# Side-chain variation at the interface of a minibinder with TsaE

The starting design is an 84-residue minibinder that lays two helices against TsaE, a tRNA threonylcarbamoyladenosine biosynthesis protein from Flavobacteriales. All structures and binding effects described here are computed, and experiments might show otherwise.

Target sequence: MKQKYTLEEIPRIAKEIIESIDCKVILFNGEMGVGKTTLIKELVKQLGVKDIANSPTFSLVNEYISESNQIIYHFDFYRINSVEEAMDIGIEDYFYNDAWCFIEWGEKVENLLPLKTVNVNILANGDNERTIEIN

Starting design: SEAAQIAELERRAEARLFALRRQARDYYRGSRRRANALRARGGEENERLVEQLRREFEEFHAEIRQQNRQVRRQLRQEIAEVLA

Predicted structure:
Amino acid sequence: MKQKYTLEEIPRIAKEIIESIDCKVILFNGEMGVGKTTLIKELVKQLGVKDIANSPTFSLVNEYISESNQIIYHFDFYRINSVEEAMDIGIEDYFYNDAWCFIEWGEKVENLLPLKTVNVNILANGDNERTIEIN
Amino acid sequence: SEAAQIAELERRAEARLFALRRQARDYYRGSRRRANALRARGGEENERLVEQLRREFEEFHAEIRQQNRQVRRQLRQEIAEVLA
Repeated sequence: MKQKYTLEEIPRIAKEIIESIDCKVILFNGEMGVGKTTLIKELVKQLGVKDIANSPTFSLVNEYISESNQIIYHFDFYRINSVEEAMDIGIEDYFYNDAWCFIEWGEKVENLLPLKTVNVNILANGDNERTIEIN
Repeated sequence: SEAAQIAELERRAEARLFALRRQARDYYRGSRRRANALRARGGEENERLVEQLRREFEEFHAEIRQQNRQVRRQLRQEIAEVLA
């Protein structure tokens, strides 16, 4: 899937991702500030999580539980100092629990990722426009 | 069928990647246990040994990362050959 969207269209993009993707381990790729975290927060909201204001900014993984008891993990490896931090928490075990896994900066832990992942690539096309490519 | 062939190739690649991840995890946990024991004893010699263990793990892990990339590259080639 490849298309252009504006920031106001993020809810539509999030809905399309949830409805079209059969792999729950999703890597979000793009430069800092391109809108990865904003899209992830909208995905978490649309999956049925009421309170997403829990922001442990110093944690590698944030856990959300939806009203239907679906588990959602948001990983942010931007500030990881070494792969040991990921190995200490057994990050690879999260990918096999039939939970949504939204991953930012996953290249820092590439050898811990499962074979099957979905890549969401986001590029800025000027001020308010983005190109999203999903493969 | 092509789909069945690709699924089998993917299963074999996943098994190889799983083995690499397990090997890395087991090595790391062993290295960590030794490092923790040395840190508990303290002193400059034991801190030096902890740093040596960290460097040895980094070298080992770099090798594992290279093998992981090779498995993924080989799978892409094998899938391309099935689809050709």

On the binder's first helix, E10, E14 and L17 gather around target L115, while E14 and R21 hydrogen-bond to target Y96. Further along, R25, Y28 and R32 face an acidic stretch of the target comprising E84, D88 and E92. On the second helix, F57 rests against target E84 and M87, and H61, R65 and N68 surround target N111. Binder R72 and L75 reach the target loop that carries L113 and L115.

Each design is made from, and compared with, the parent sequence, meaning the best one so far. Mutated positions always belong to the binder.

## E10→K and F57→H

These mutations replace E10, which lies against target L115, and F57, which covers target E84 and M87. The variant seems, in the model, to bind less strongly than the parent sequence. It cannot be placed reliably on the target, so contacts offer no explanation, and the starting design is retained.

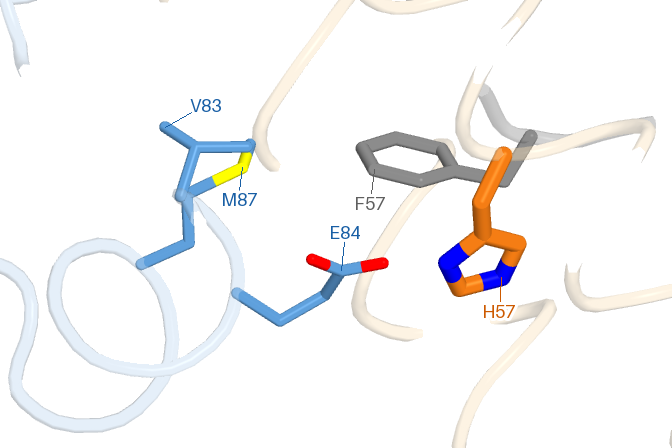
F57→H, laid onto the earlier design's pose, with the old side chain in gray, the new one in orange and target V83, E84 and M87 in blue. Here and below, any dashes link polar atoms that lie close in one sampled model; the description keeps to bonds found in a majority of the models.

## R69→I and R72→W

On the second helix, R69 only grazes target E110, whereas R72 hydrogen-bonds to the backbone of target L113. According to the prediction, the variant lacking both arginines probably binds less strongly. Its pose is uncertain, though tryptophan may be unable to reproduce the backbone bond made by a long, flexible arginine.

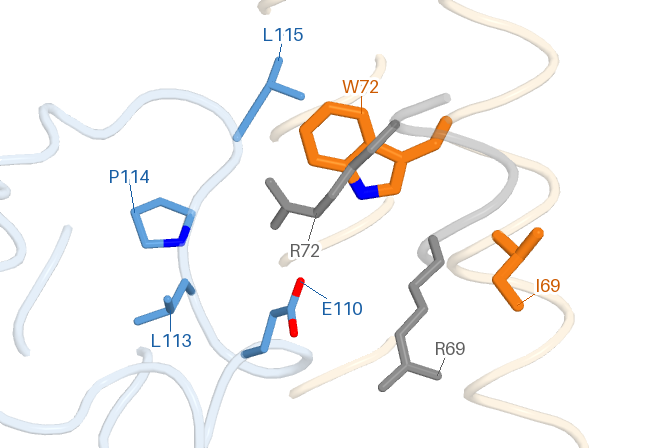
R69→I and R72→W beside target E110, L113, P114 and L115.

## R32→W and R69→F

Aromatic rings replace R32, which forms a salt bridge with target D88, and R69, at the edge of target E110. For this variant, we would expect weaker binding than for the parent sequence. No dependable pose emerges, but removing two positive charges opposite an acidic surface is a plausible cost.

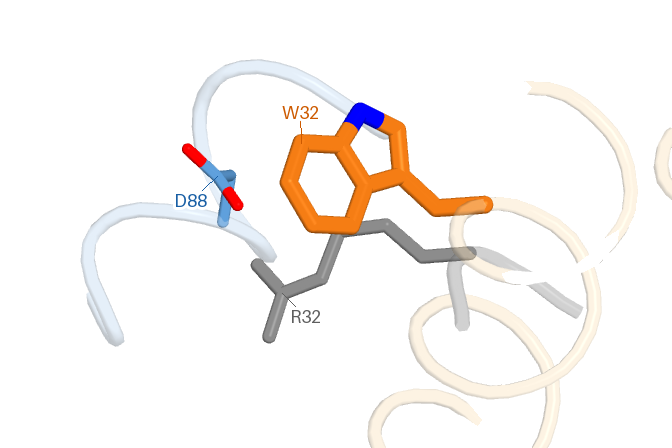
R32→W beside target D88.

## R21→M and R25→L

R21 contacts target Y96 and L112, hydrogen-bonding to Y96 and the L113 backbone, while R25 forms a salt bridge with target E92. The predicted effect of R21→M with R25→L is highly favorable for binding, and this design becomes the parent sequence.

M21 now lies against target E92 and L112, and L25 against target M87 and E92. Binder E14 loses its hydrogen bonds to target Y96 and the L115 backbone. Covering the nonpolar M87 and L112 apparently outweighs the lost polar bonds, which must compete with water, although the two mutations cannot be credited separately.

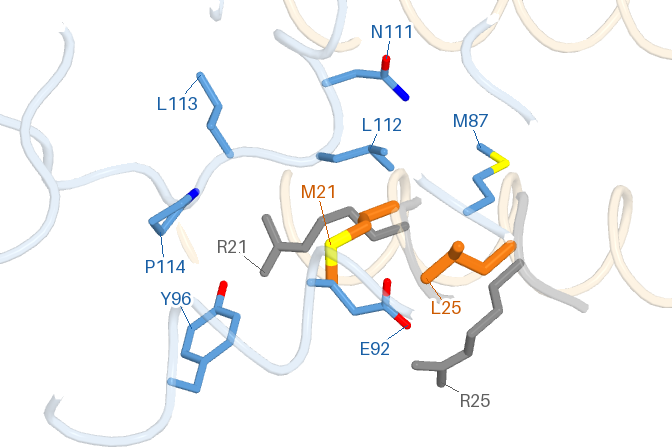
R21→M and R25→L among target M87, E92, Y96, L112 and L113.

## R29→K and R72→W

In the new parent sequence, R29 pairs with target E92, and R72 still bonds to the target L113 backbone. The variant with lysine and tryptophan at these positions appears in the model to bind far less strongly. Its placement is unresolved. R72→W has now featured in two setbacks, which casts suspicion on it without isolating it.

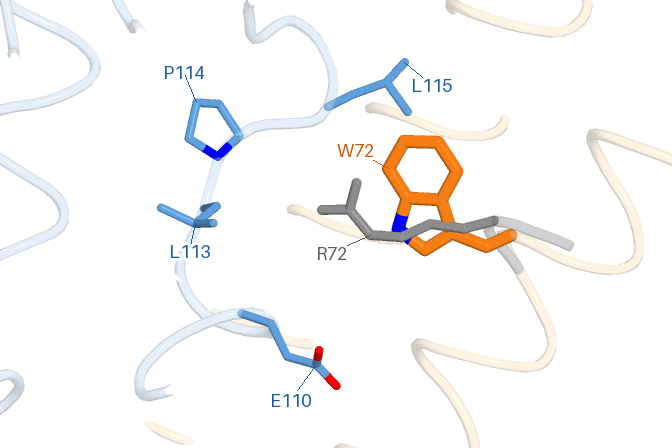
R72→W near target E110, L113, P114 and L115.

## E14→V and L25→R

E14, against target L115, becomes valine, and L25, against target M87 and E92, reverts to arginine. As modelled, this variant probably binds much less strongly. There is no trustworthy pose to inspect. The result fits a preference for a nonpolar residue at position 25, though E14→V may contribute.

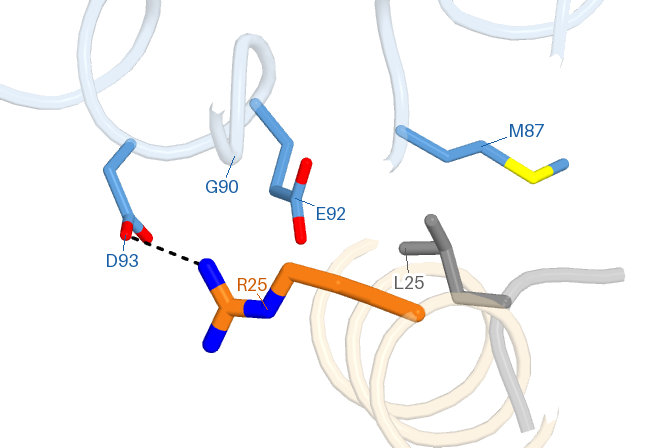
L25→R near target M87, G90, E92 and D93.

## H61→W and R72→Y

H61 touches target V83 and hydrogen-bonds to target N111, while R72 holds the target L113 backbone. With large aromatic residues at both positions, we would expect binding to be weaker than that of the parent sequence.

W61 spreads across target V83, M87, N111 and L112, and Y72 leans on target L115, but neither retains its predecessor's hydrogen bond. Broader contact seems not to compensate for those bonds.

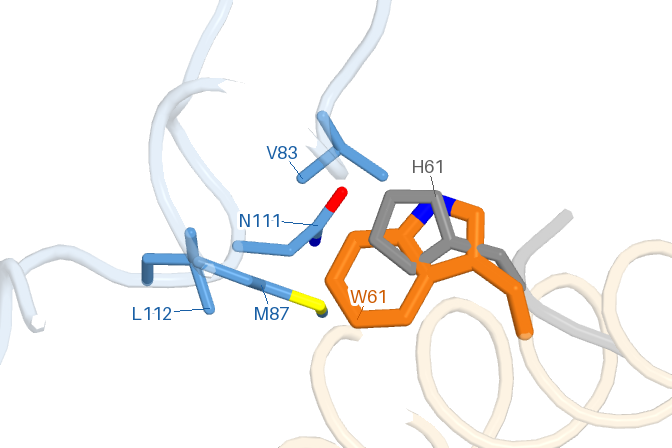
H61→W among target V83, M87, N111 and L112.

## H61→N

Here H61 alone is changed, at its contact with target V83 and N111. The computed effect of H61→N is favorable for binding, and the mutation joins the parent sequence.

N61 keeps the hydrogen bond to target N111 while giving up the ring's packing, and binder R65 gains a hydrogen bond to the target E107 backbone. A compact amide may satisfy N111 while letting neighboring side chains settle more comfortably.

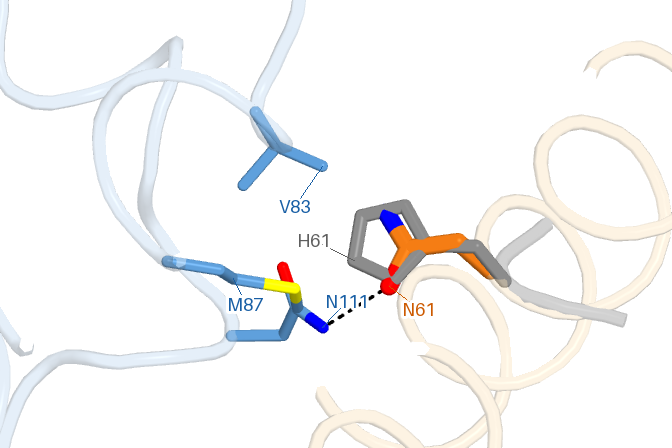
H61→N beside target V83, M87 and N111.

## R29→N and N61→S

Shorter side chains replace R29, the salt-bridge partner of target E92, and N61, the hydrogen-bond partner of target N111. The prediction suggests that this variant binds far less strongly than the parent sequence. Its position on the target is uncertain, so it is only an inference that the new residues fall short of their partners.

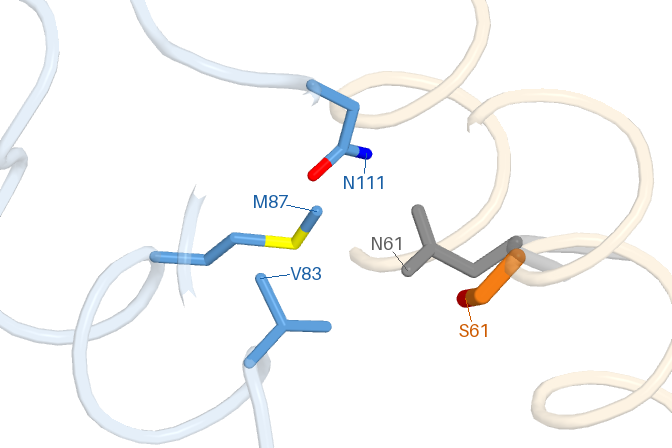
N61→S beside target V83, M87 and N111.

## R29→I and N61→Y

The same two residues, bonded to target E92 and N111, now become isoleucine and tyrosine. By the model's estimate, the variant probably binds much more weakly.

I29 makes no lasting contact, whereas Y61 touches target V83 and M87 and still hydrogen-bonds to target N111. Binder R65 loses its bonds to target E107 and E110, and L25 parts from target L112. The missing salt bridge at position 29 and crowding by tyrosine could both be responsible.

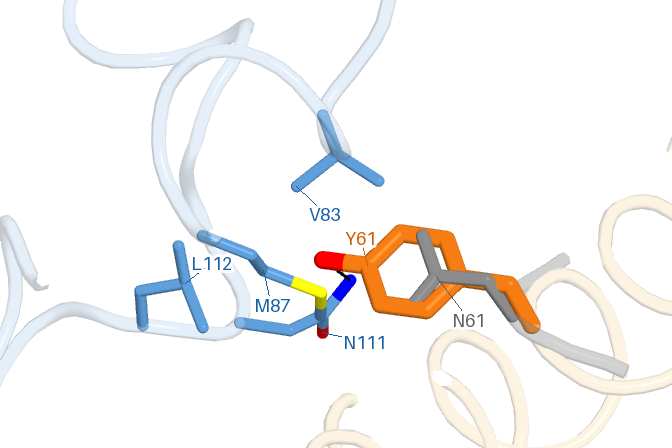
N61→Y among target V83, M87, N111 and L112.

## N61→Y and N68→S

Both asparagines engage target N111, N61 through a hydrogen bond and N68 through packing. For this variant, we would expect far weaker binding than for the parent sequence.

Y61 contacts target V83, M87 and N111 without a hydrogen bond, and S68 scarcely reaches N111. Binder R65 and L25 suffer the same losses as in the preceding design, suggesting that the shared tyrosine disturbs the surrounding interface.

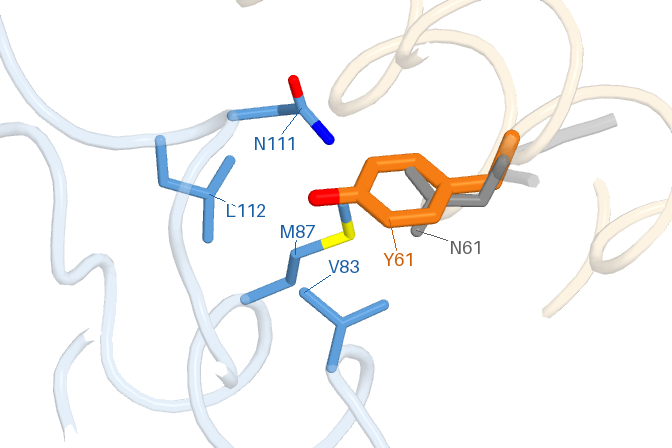
N61→Y with target V83, M87, N111 and L112.

## E10→W and R72→L

E10 only brushes target L115, while R72 hydrogen-bonds to the backbone of target L113 and P114. The predicted effect of replacing both is strongly unfavorable. No reliable pose is available, but a leucine side chain cannot donate hydrogen bonds, which makes R72→L a plausible cause.

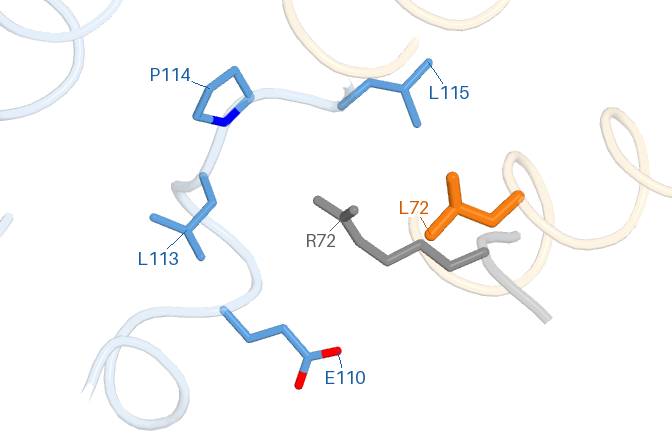
R72→L near target E110, L113, P114 and L115.

## F57→M

The ring of F57 spans target V83, E84 and M87 in the parent sequence. With methionine in its place, the design seems in the model to bind far less strongly.

M57 reaches only target E84. Binder N61 loses its bond to target N111, and L25 its contact with target L112, although E14 regains its original hydrogen bonds. The broad, rigid ring probably both covers this patch and helps to seat the helices.

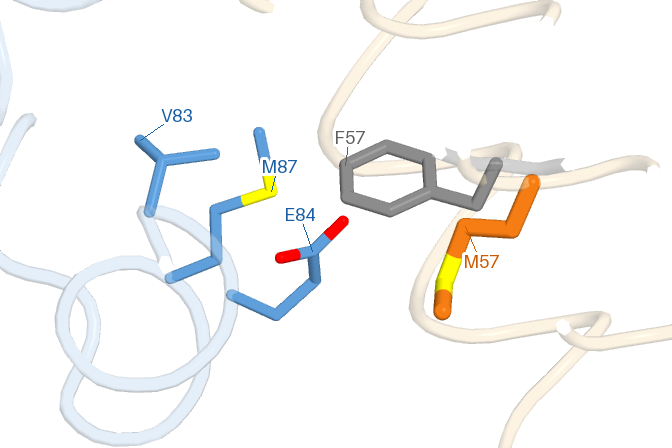
F57→M against target V83, E84 and M87.

## L25→Q and R32→Q

Glutamine replaces both L25, nestled among target M87, E92 and L112, and R32, paired with target D88. As computed, this variant probably binds much less strongly.

Q25 hydrogen-bonds to target E92 but no longer meets L112, and Q32 holds target D88 by a neutral hydrogen bond. These bonds appear to be poor substitutes for nonpolar packing and a complementary charge.

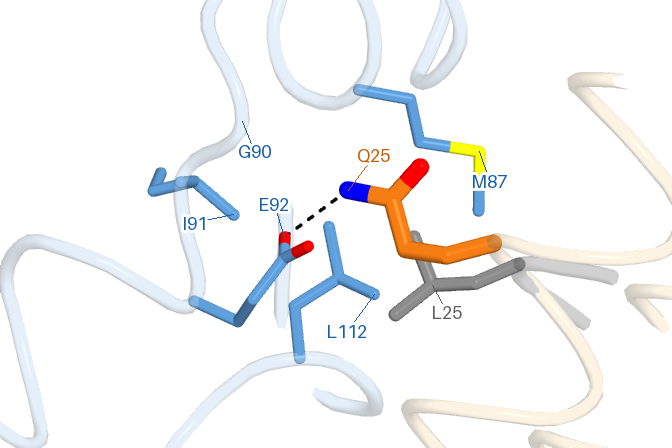
L25→Q among target M87, G90, I91, E92 and L112.

## A24→T

The small A24 makes only glancing contact with target M87 and N111. For A24→T, we would expect binding to be far weaker than that of the parent sequence.

T24 presses against target M87, and its neighbor L25 loses target L112. The branched side chain may act as a wedge, and threonine also suits a helix less well than alanine.

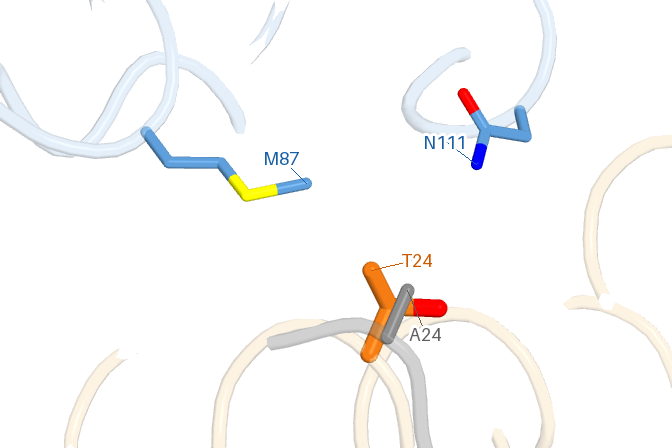
A24→T beside target M87 and N111.

## R69→K

In the current parent sequence, R69 lies along target E110 and forms a salt bridge with it. The modelled effect of R69→K is unfavorable for binding. K69 still touches that glutamate but makes no salt bridge, which suggests that arginine's reach and geometry matter as well as its charge.

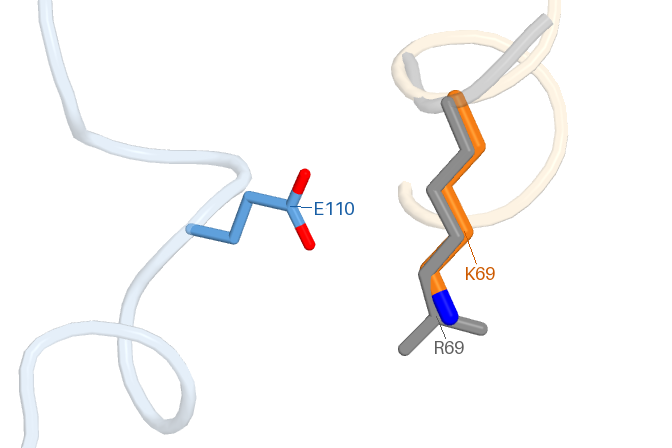
R69→K beside target E110.

## R32→V and R69→K

These mutations alter two salt bridges, from R32 to target D88 and from R69 to target E110. It appears from the prediction that the variant binds far less strongly than the parent sequence.

V32 has no persistent partner, K69 hardly meets target E110, and binder E58 comes close to the like-charged target E84. Since the decline exceeds that with R69→K alone, R32→V probably adds a cost of its own.

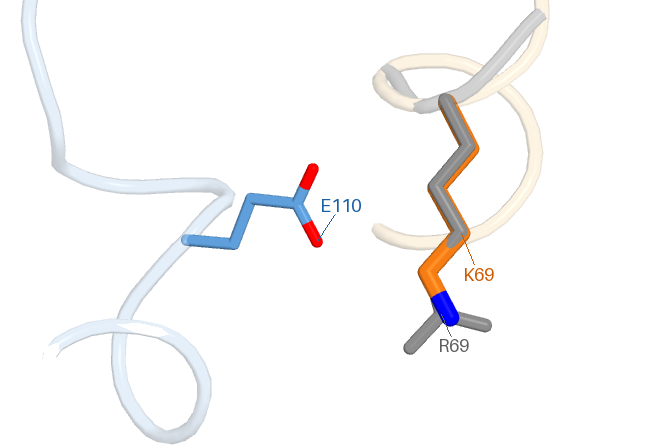
R69→K opposite target E110.

## L17→V and L75→F

L17 and L75 meet target L115 from the first and second helices, respectively. In the model, the variant carrying L17→V and L75→F probably binds more strongly, and both mutations are kept.

V17 and F75 still contact target L115, now joined by binder A13 and R72, while M21 gains contact with target Y96. Shrinking one side of the pocket and enlarging the other may give L115 a closer fit, though neither mutation is tested alone.

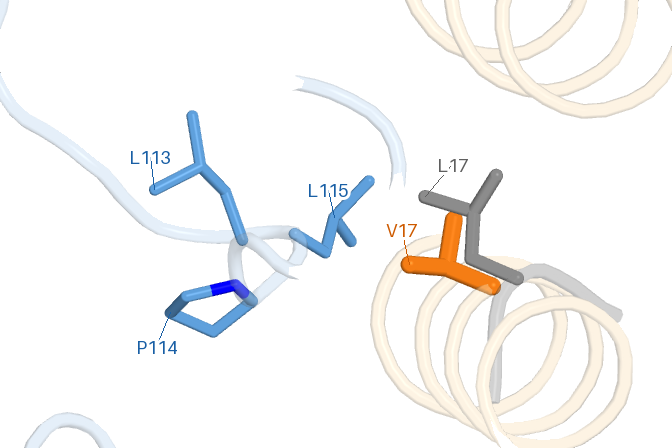
L17→V near target L113, P114 and L115.

## R21→M, R25→L, H61→N, L17→V and L75→F together

The best design overall carries these five mutations. It is predicted to bind far more strongly than the starting design, and its interface is modelled with confidence.

Final design: SEAAQIAELERRAEARVFALMRQALDYYRGSRRRANALRARGGEENERLVEQLRREFEEFNAEIRQQNRQVRRQFRQEIAEVLA

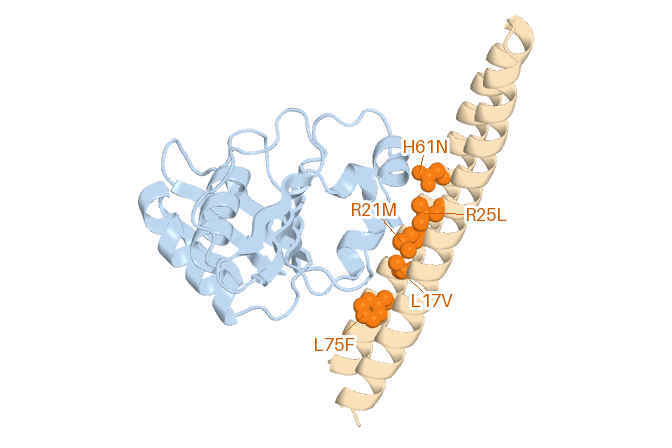
The final complex, with the target in pale blue, the binder in pale orange and side chains that differ from the start as orange spheres.

The predictions favor a binder that covers this target's nonpolar residues and meets its acidic ones with arginine. The nonpolar cover comes from binder M21 and L25 over target M87, Y96 and L112, an aromatic F57 over target V83 and M87, and V17 with F75 around target L115. Binder R29, R32 and R69 pair with target E92, D88 and E110, respectively. A compact amide at position 61 bonds to target N111, and R72 holds the backbone of the target loop.

Single mutations indicate that the predictions disfavor threonine in place of the small A24, methionine in place of the ring at 57, and lysine at 69. Paired mutations argue, less conclusively, against polar residues at 25, bulky rings at 61, and giving up the arginines at 29, 32 and 72.